Interviewer: How does this 85-residue minibinder sit on its target, a YolD-like family protein?

Target: MPQQYVDIKRQIETQDYFYMPALSDEQIIEINVKLHHYSCMPSSCTIIYHNDHQLHEIDCVIEKIDEFNQEVQVRTCYNHEKLLLNFKFIVEIL

Starting design: MNIADAGLEFVREFRAAGRSDSELRRIAVFWAAMAVAVGAPESQRQRLLSILSEEDQGFVERLAKEWPEELMHIYRAWAREQAAQ

Folding the sequences together gives this model.
């Protein structure tokens, strides 16, 4: 398995809490490239999002990016719910 | 307005808004990567690259090689938005 995947899995298995991963500048920029790319396309993606000591997988379509407030509006694929996600808690986009 | 003018203005605006040095660096890298991906004129690419460290210039080249179509589409979408208002 990729080392990144193994590290996330180990964290979930060993604690009731999962800390926000420390992302490198390269990782943050890659997330920004993907956010903007998917916002220009009518395709879905999977956002790995940290909330309240847990990682969540959100299958969604990116509708709007708010650079000023550092937020992204998404619509979930499952039930079409609108969610507002903060950039600083986005861990990965698949 | 060319891509270098736009990118440097974006950095200045975010600096005026109080964004951290780390955020400003990432913004500068992102705009430089777009300039490389869209094949901007050498002088324009150098204006954006010149404000980056040697390490960051290498990172720009990796991004443009890894995500060329994505970066190009992002810039073109931005340019369309600017033309609309």
């Amino acid at each position: 398995m990729p080392q990144q995947y193994v590290d996330i899995k180990r964290q979930i298995e060993t604690q009731d809490y999962f800390y926000m991963p420390a992302l490198s500048d390269e990782q943050i920029i890659e997330i920004n490239v993907k956010l903007h790319h998917y916002s220009c396309m009518p395709s879905s993606c999977t956002i790995i999002y940290h909330n309240d000591h847990q990682l969540h997988e959100i299958d969604c379509v990116i509708e709007k990016i708010d650079e000023f407030n550092q937020e992204v509006q998404v619509r979930t694929c499952y039930n079409h719910e609108k969610l507002l996600l903060n950039f600083k808690f986005i861990v990965e986009i698949l | 307005m060319n891509i270098a003018d736009a990118g440097l203005e974006f950095v200045r605006e975010f600096r005026a808004a109080g964004r951290s040095d780390s955020e400003l660096r990432r913004i500068a890298v992102f705009w430089a990567a777009m300039a490389v991906a869209v094949g901007a004129p050498e002088s324009q690419r150098q204006r954006l690259l010149s404000i980056l460290s040697e390490e960051d210039q290498g990172f720009v080249e990796r991004l443009a090689k890894e995500w060329p179509e994505e970066l190009m589409h992002i810039y073109r979408a931005w340019a369309r938005e600017q033309a609309a208002q």

Designer: Its helices 2, 4 and 5 lie against a target helix, covering I29, V33, H36 and H37 and forming salt bridges with D25 and E26. Binder helix 1 and the following loop reach target E67 and F68. Every structure and outcome here is computed, with nothing measured in a lab. Each step mutates the template, meaning the best design so far, and is compared with it.

Interviewer: Take F30→R with F59→I. Binder F30 rests on target V33 and H36, and F59 on target E26 and I29.

Designer: The pair is computed to be unfavorable, with no reliable pose. Losing aromatic cover may matter, but neither mutation can be singled out.

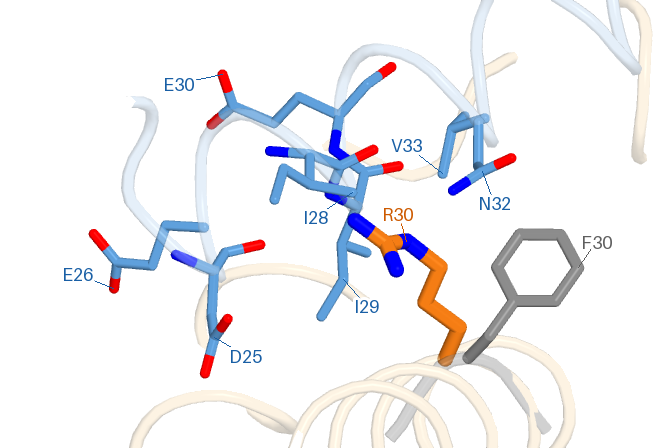
F30→R overlaid on the template's pose near target I29 and V33, with the old side chain gray, the new orange and target residues blue. In every panel, a dashed line is a polar contact in that particular model; a bond that most other predictions lack is treated as absent in the text.

Interviewer: What about R25→Y with I74→M? The arginine pairs with target D25, and the isoleucine touches target V33, H36 and H37.

Designer: This variant is predicted to bind worse, and its placement is uncertain. Losing the charge pair or reshaping the packing could be responsible.

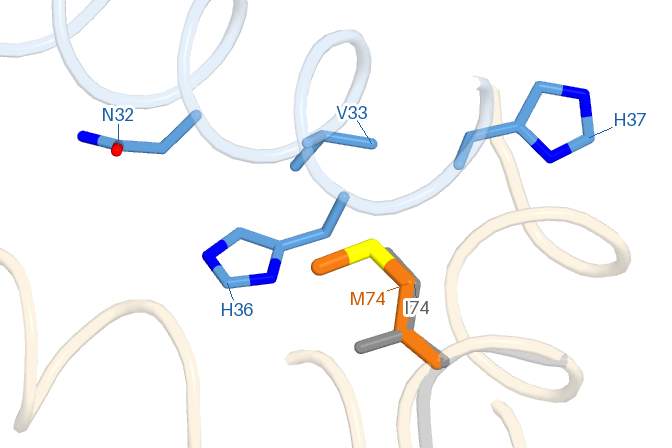
I74→M overlaid on the template's pose near target V33, H36 and H37.

Interviewer: And E23→K, where the glutamate only grazes target Q70?

Designer: It is predicted to be harmful. No clear pose emerges, and that faint contact doesn't explain why.

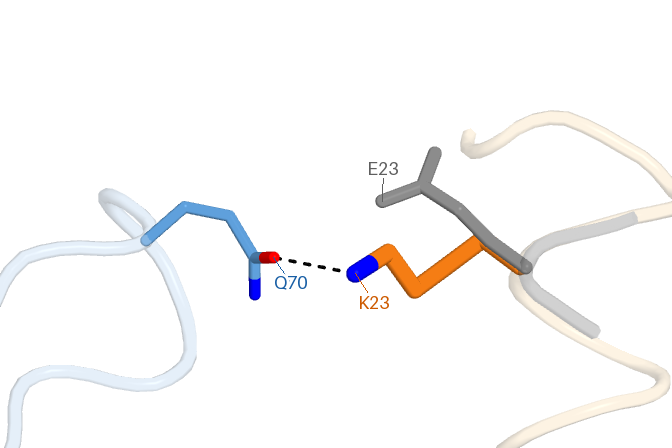
E23→K beside target Q70.

Interviewer: Consider R19→F with F59→M. The arginine hydrogen-bonds to the target backbone at E67 and F68, while binder F59 touches target E26 and I29.

Designer: Together they are computed to be unfavorable on this template. The pose is unresolved, leaving the cause open.

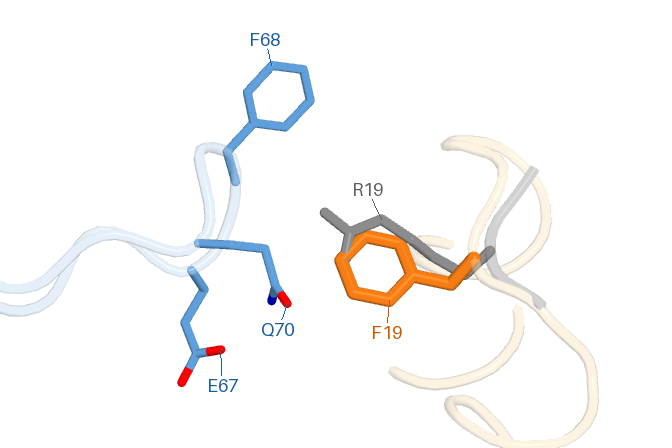
R19→F overlaid on the template's pose near target E67, F68 and Q70.

Interviewer: How about R26→K with F30→I? Binder R26 pairs with target D25 and lies along I28 and I29; binder F30 covers target V33 and H36.

Designer: The design is predicted to bind worse and has no dependable pose. Both mutations keep the general chemistry, so reach or shape may matter.

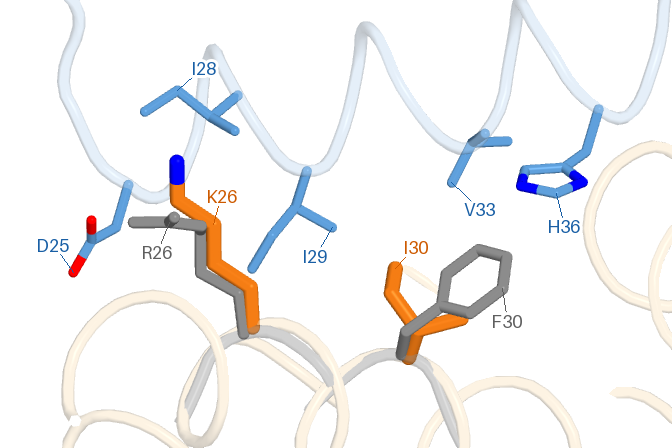
R26→K and F30→I overlaid on the template's pose near target D25, I29, V33 and H36.

Interviewer: And R26→Y alone, at that contact with target D25, I28 and I29?

Designer: That is predicted to be harmful, with the binder's position unclear. Tyrosine cannot form the salt bridge, and arginine's combination of charge and shape may be hard to replace.

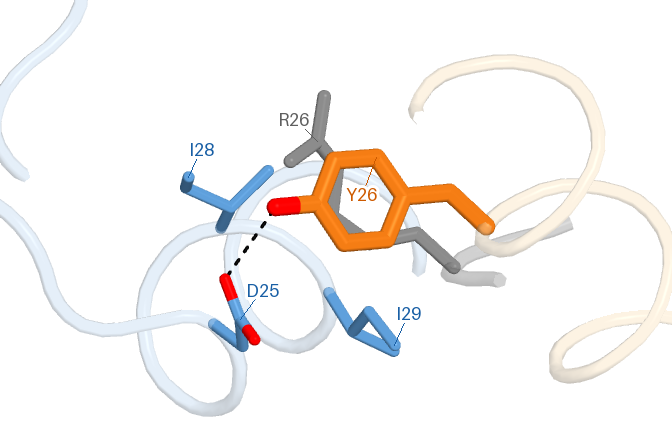
R26→Y beside target D25, I28 and I29.

Interviewer: What does F10→K do? This helix 1 phenylalanine has no consistent target contact.

Designer: It is computed to be favorable and enters the template. The lysine forms a salt bridge with target E67, probably securing that edge of the interface. Binder A77 also gains contact with target C40.

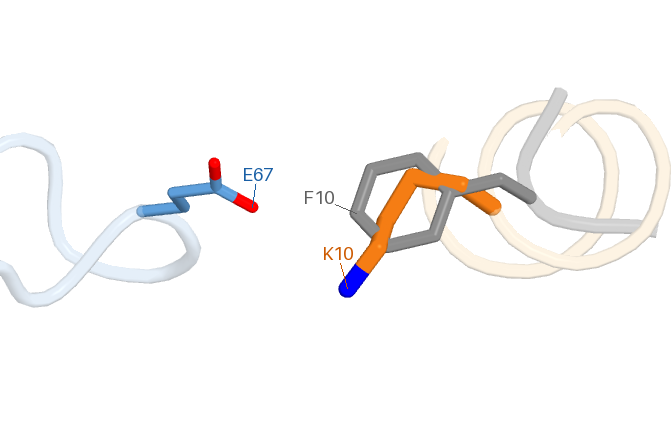
F10→K beside target E67.

Interviewer: Now R62→Y with I74→W. The arginine pairs with target E26, and the isoleucine sits against target V33, H36 and H37.

Designer: This step is predicted to be very harmful, and no reliable pose results. It removes a charge and may crowd the target helix, though those effects can't be separated.

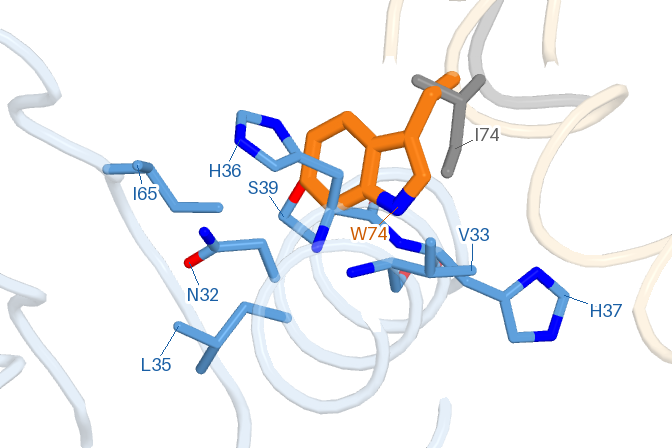
I74→W overlaid on the template's pose near target V33, H36 and H37.

Interviewer: What of K10→N with R19→Q? The lysine pairs with target E67; the arginine now bonds to target F68's backbone and touches Q70.

Designer: The variant is predicted to bind far worse, with uncertain placement. Removing two positive charges near target E67 is a plausible cause.

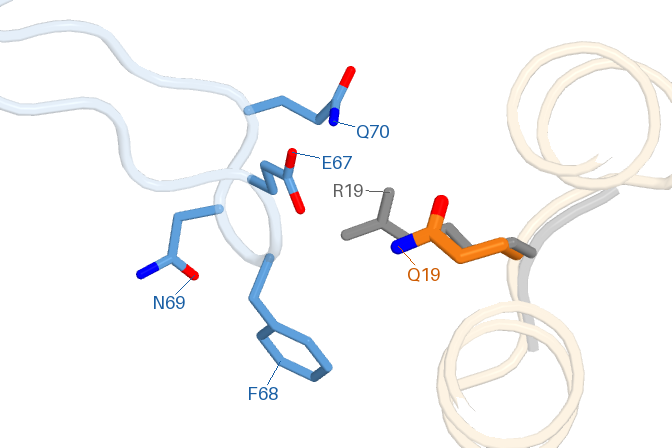
R19→Q overlaid on the template's pose near target E67, F68 and Q70.

Interviewer: And R62→L by itself, at the salt bridge with target E26?

Designer: It is computed to be strongly unfavorable. There is no trustworthy pose, but leucine cannot pair with glutamate, which suggests the bridge is important.

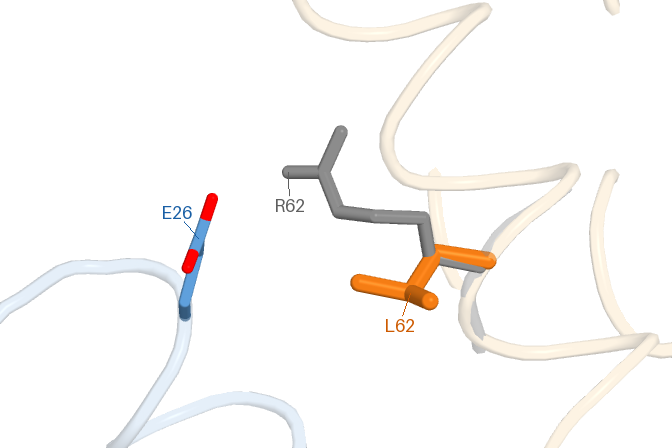
R62→L overlaid on the template's pose near target E26.

Interviewer: How does F59→K fare, replacing the ring against target E26 and I29?

Designer: The prediction is that it binds far worse, without a settled pose. Despite the nearby acid, this position seems to need nonpolar packing.

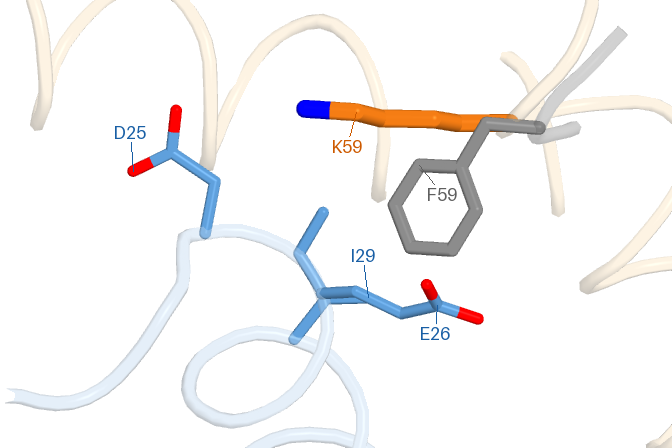
F59→K beside target D25, E26 and I29.

Interviewer: Take R19→G, where the arginine meets target Q70 and the backbone of F68.

Designer: That is computed to be unfavorable. Glycine makes no lasting contact, and binder A17 loses its hold on target F68, perhaps because the binder loop loosens.

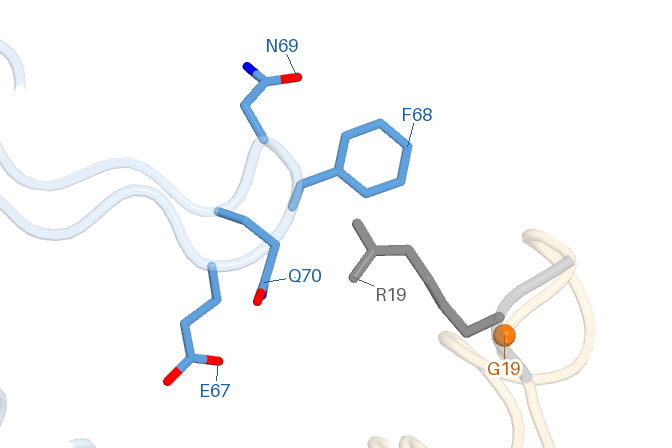
R19→G beside target F68 and Q70.

Interviewer: What about I74→L, against target V33, H36 and H37?

Designer: It is predicted to be very harmful, leaving the pose unresolved. Leucine has the same size but branches differently, so exact shape probably counts. That fits the losses with methionine and tryptophan, though both came with other mutations.

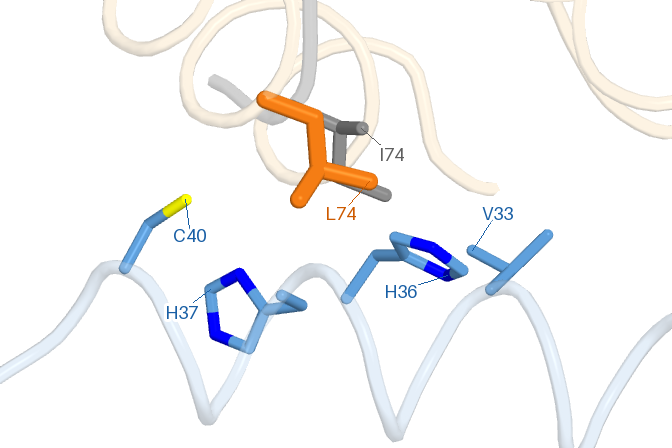
I74→L beside target V33, H36 and H37.

Interviewer: And W67→Y? This binder loop tryptophan leans on target V33 and K34.

Designer: The design is predicted to bind far better and becomes the template. Tyrosine keeps both contacts and adds target E30, while binder H73 reaches target M41. A smaller ring with a polar tip may suit this partly charged surface.

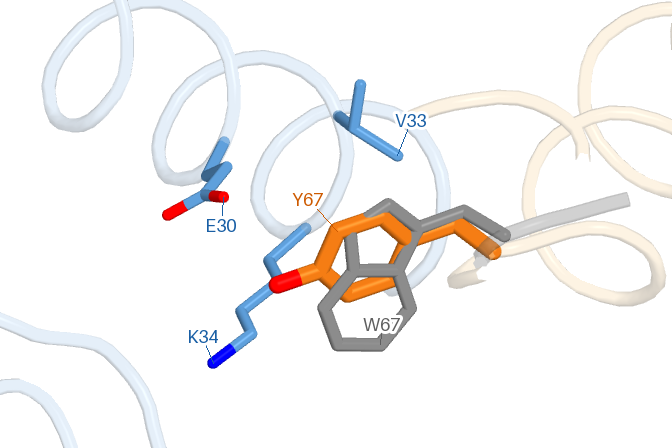
W67→Y beside target E30, V33 and K34.

Interviewer: Consider R19→I. Here the arginine rests on target F68 and bonds to its backbone.

Designer: The mutation is computed to be unfavorable. Isoleucine only brushes target F68, apparently giving up the hydrogen bond without enough packing in return.

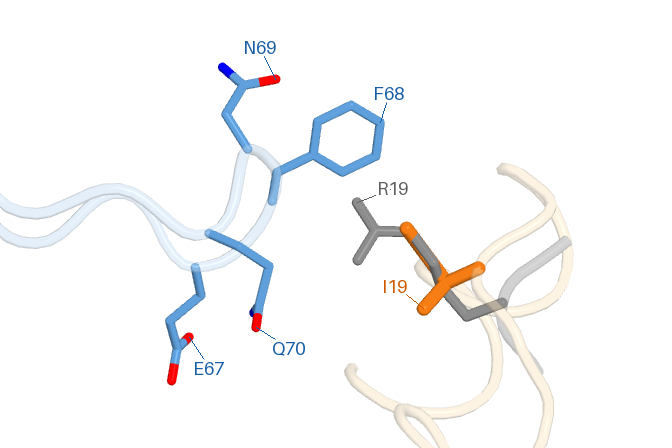
R19→I beside target F68 and Q70.

Interviewer: What about E66→K with L71→F? The glutamate sits near the similarly charged target E30, and the leucine touches target V33.

Designer: The pair is predicted to be helpful, and both join the template. Lysine forms a salt bridge with target E30, and phenylalanine keeps the V33 contact. Turning repulsion into attraction is a likely reason, but the larger ring may contribute too.

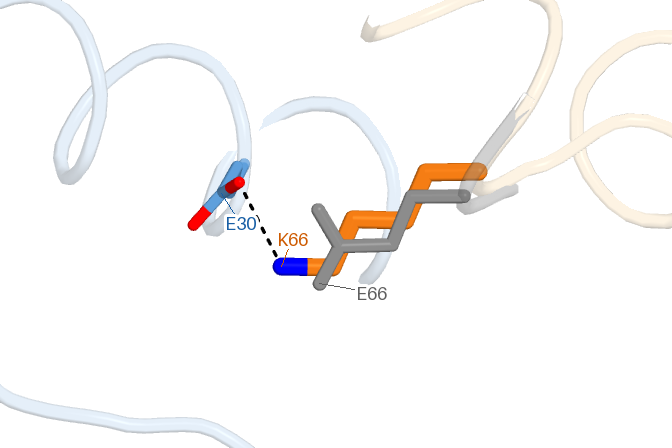
E66→K beside target E30.

Interviewer: And R19→F with F59→M on this template? The arginine bonds to target F68's backbone, and binder F59 touches target E26 and I29.

Designer: This time the design is predicted to bind better, and both are kept. Binder F19 lies against target F68 and Q70, and M59 against target E26. Binder F30 and L63 gain contact with target I29, and L63 also with target E30. The same pair lost earlier, so the intervening mutations may supply a pose that accommodates it.

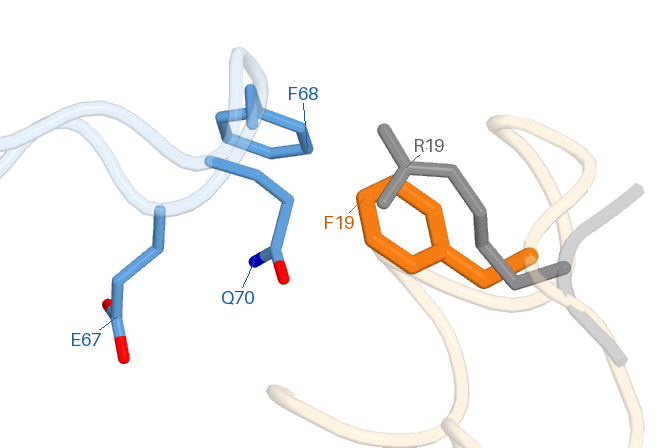
R19→F beside target E67, F68 and Q70.

Interviewer: Which design ranks best overall?

Designer: The one carrying F10→K, R19→F, F59→M, E66→K, W67→Y and L71→F. It is predicted to bind far better than the start, with a confidently modelled interface that includes a hydrogen bond from binder Y67 to target E30.

Final design: MNIADAGLEKVREFRAAGFSDSELRRIAVFWAAMAVAVGAPESQRQRLLSILSEEDQGMVERLAKKYPEEFMHIYRAWAREQAAQ

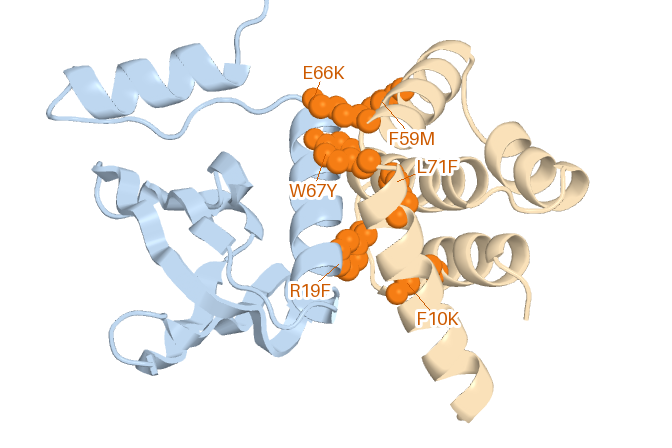
The final complex, with the target pale blue, the binder pale orange and side chains that differ from the start as orange spheres.

Interviewer: So what does this target want from a binder?

Designer: The predictions favor positive charges facing its acids: binder K10 at target E67, R25 and R26 at D25, R62 at E26, and K66 at E30. Between them, they favor nonpolar cover over target I29, V33 and the neighboring histidines, supplied by binder F30, L63, F71 and specifically isoleucine at 74. Tyrosine is preferred to tryptophan at binder position 67. Support for R25, F30, K66 and F71 comes only from contacts and paired mutations.

They disfavor removing those salt bridges, reshaping binder I74, or putting lysine at binder positions 23 or 59. Binder position 19 seems to need a side chain that engages target F68, which glycine and isoleucine hardly do. Arginine serves there, while phenylalanine, paired with M59, is favored only once the other retained mutations are in place.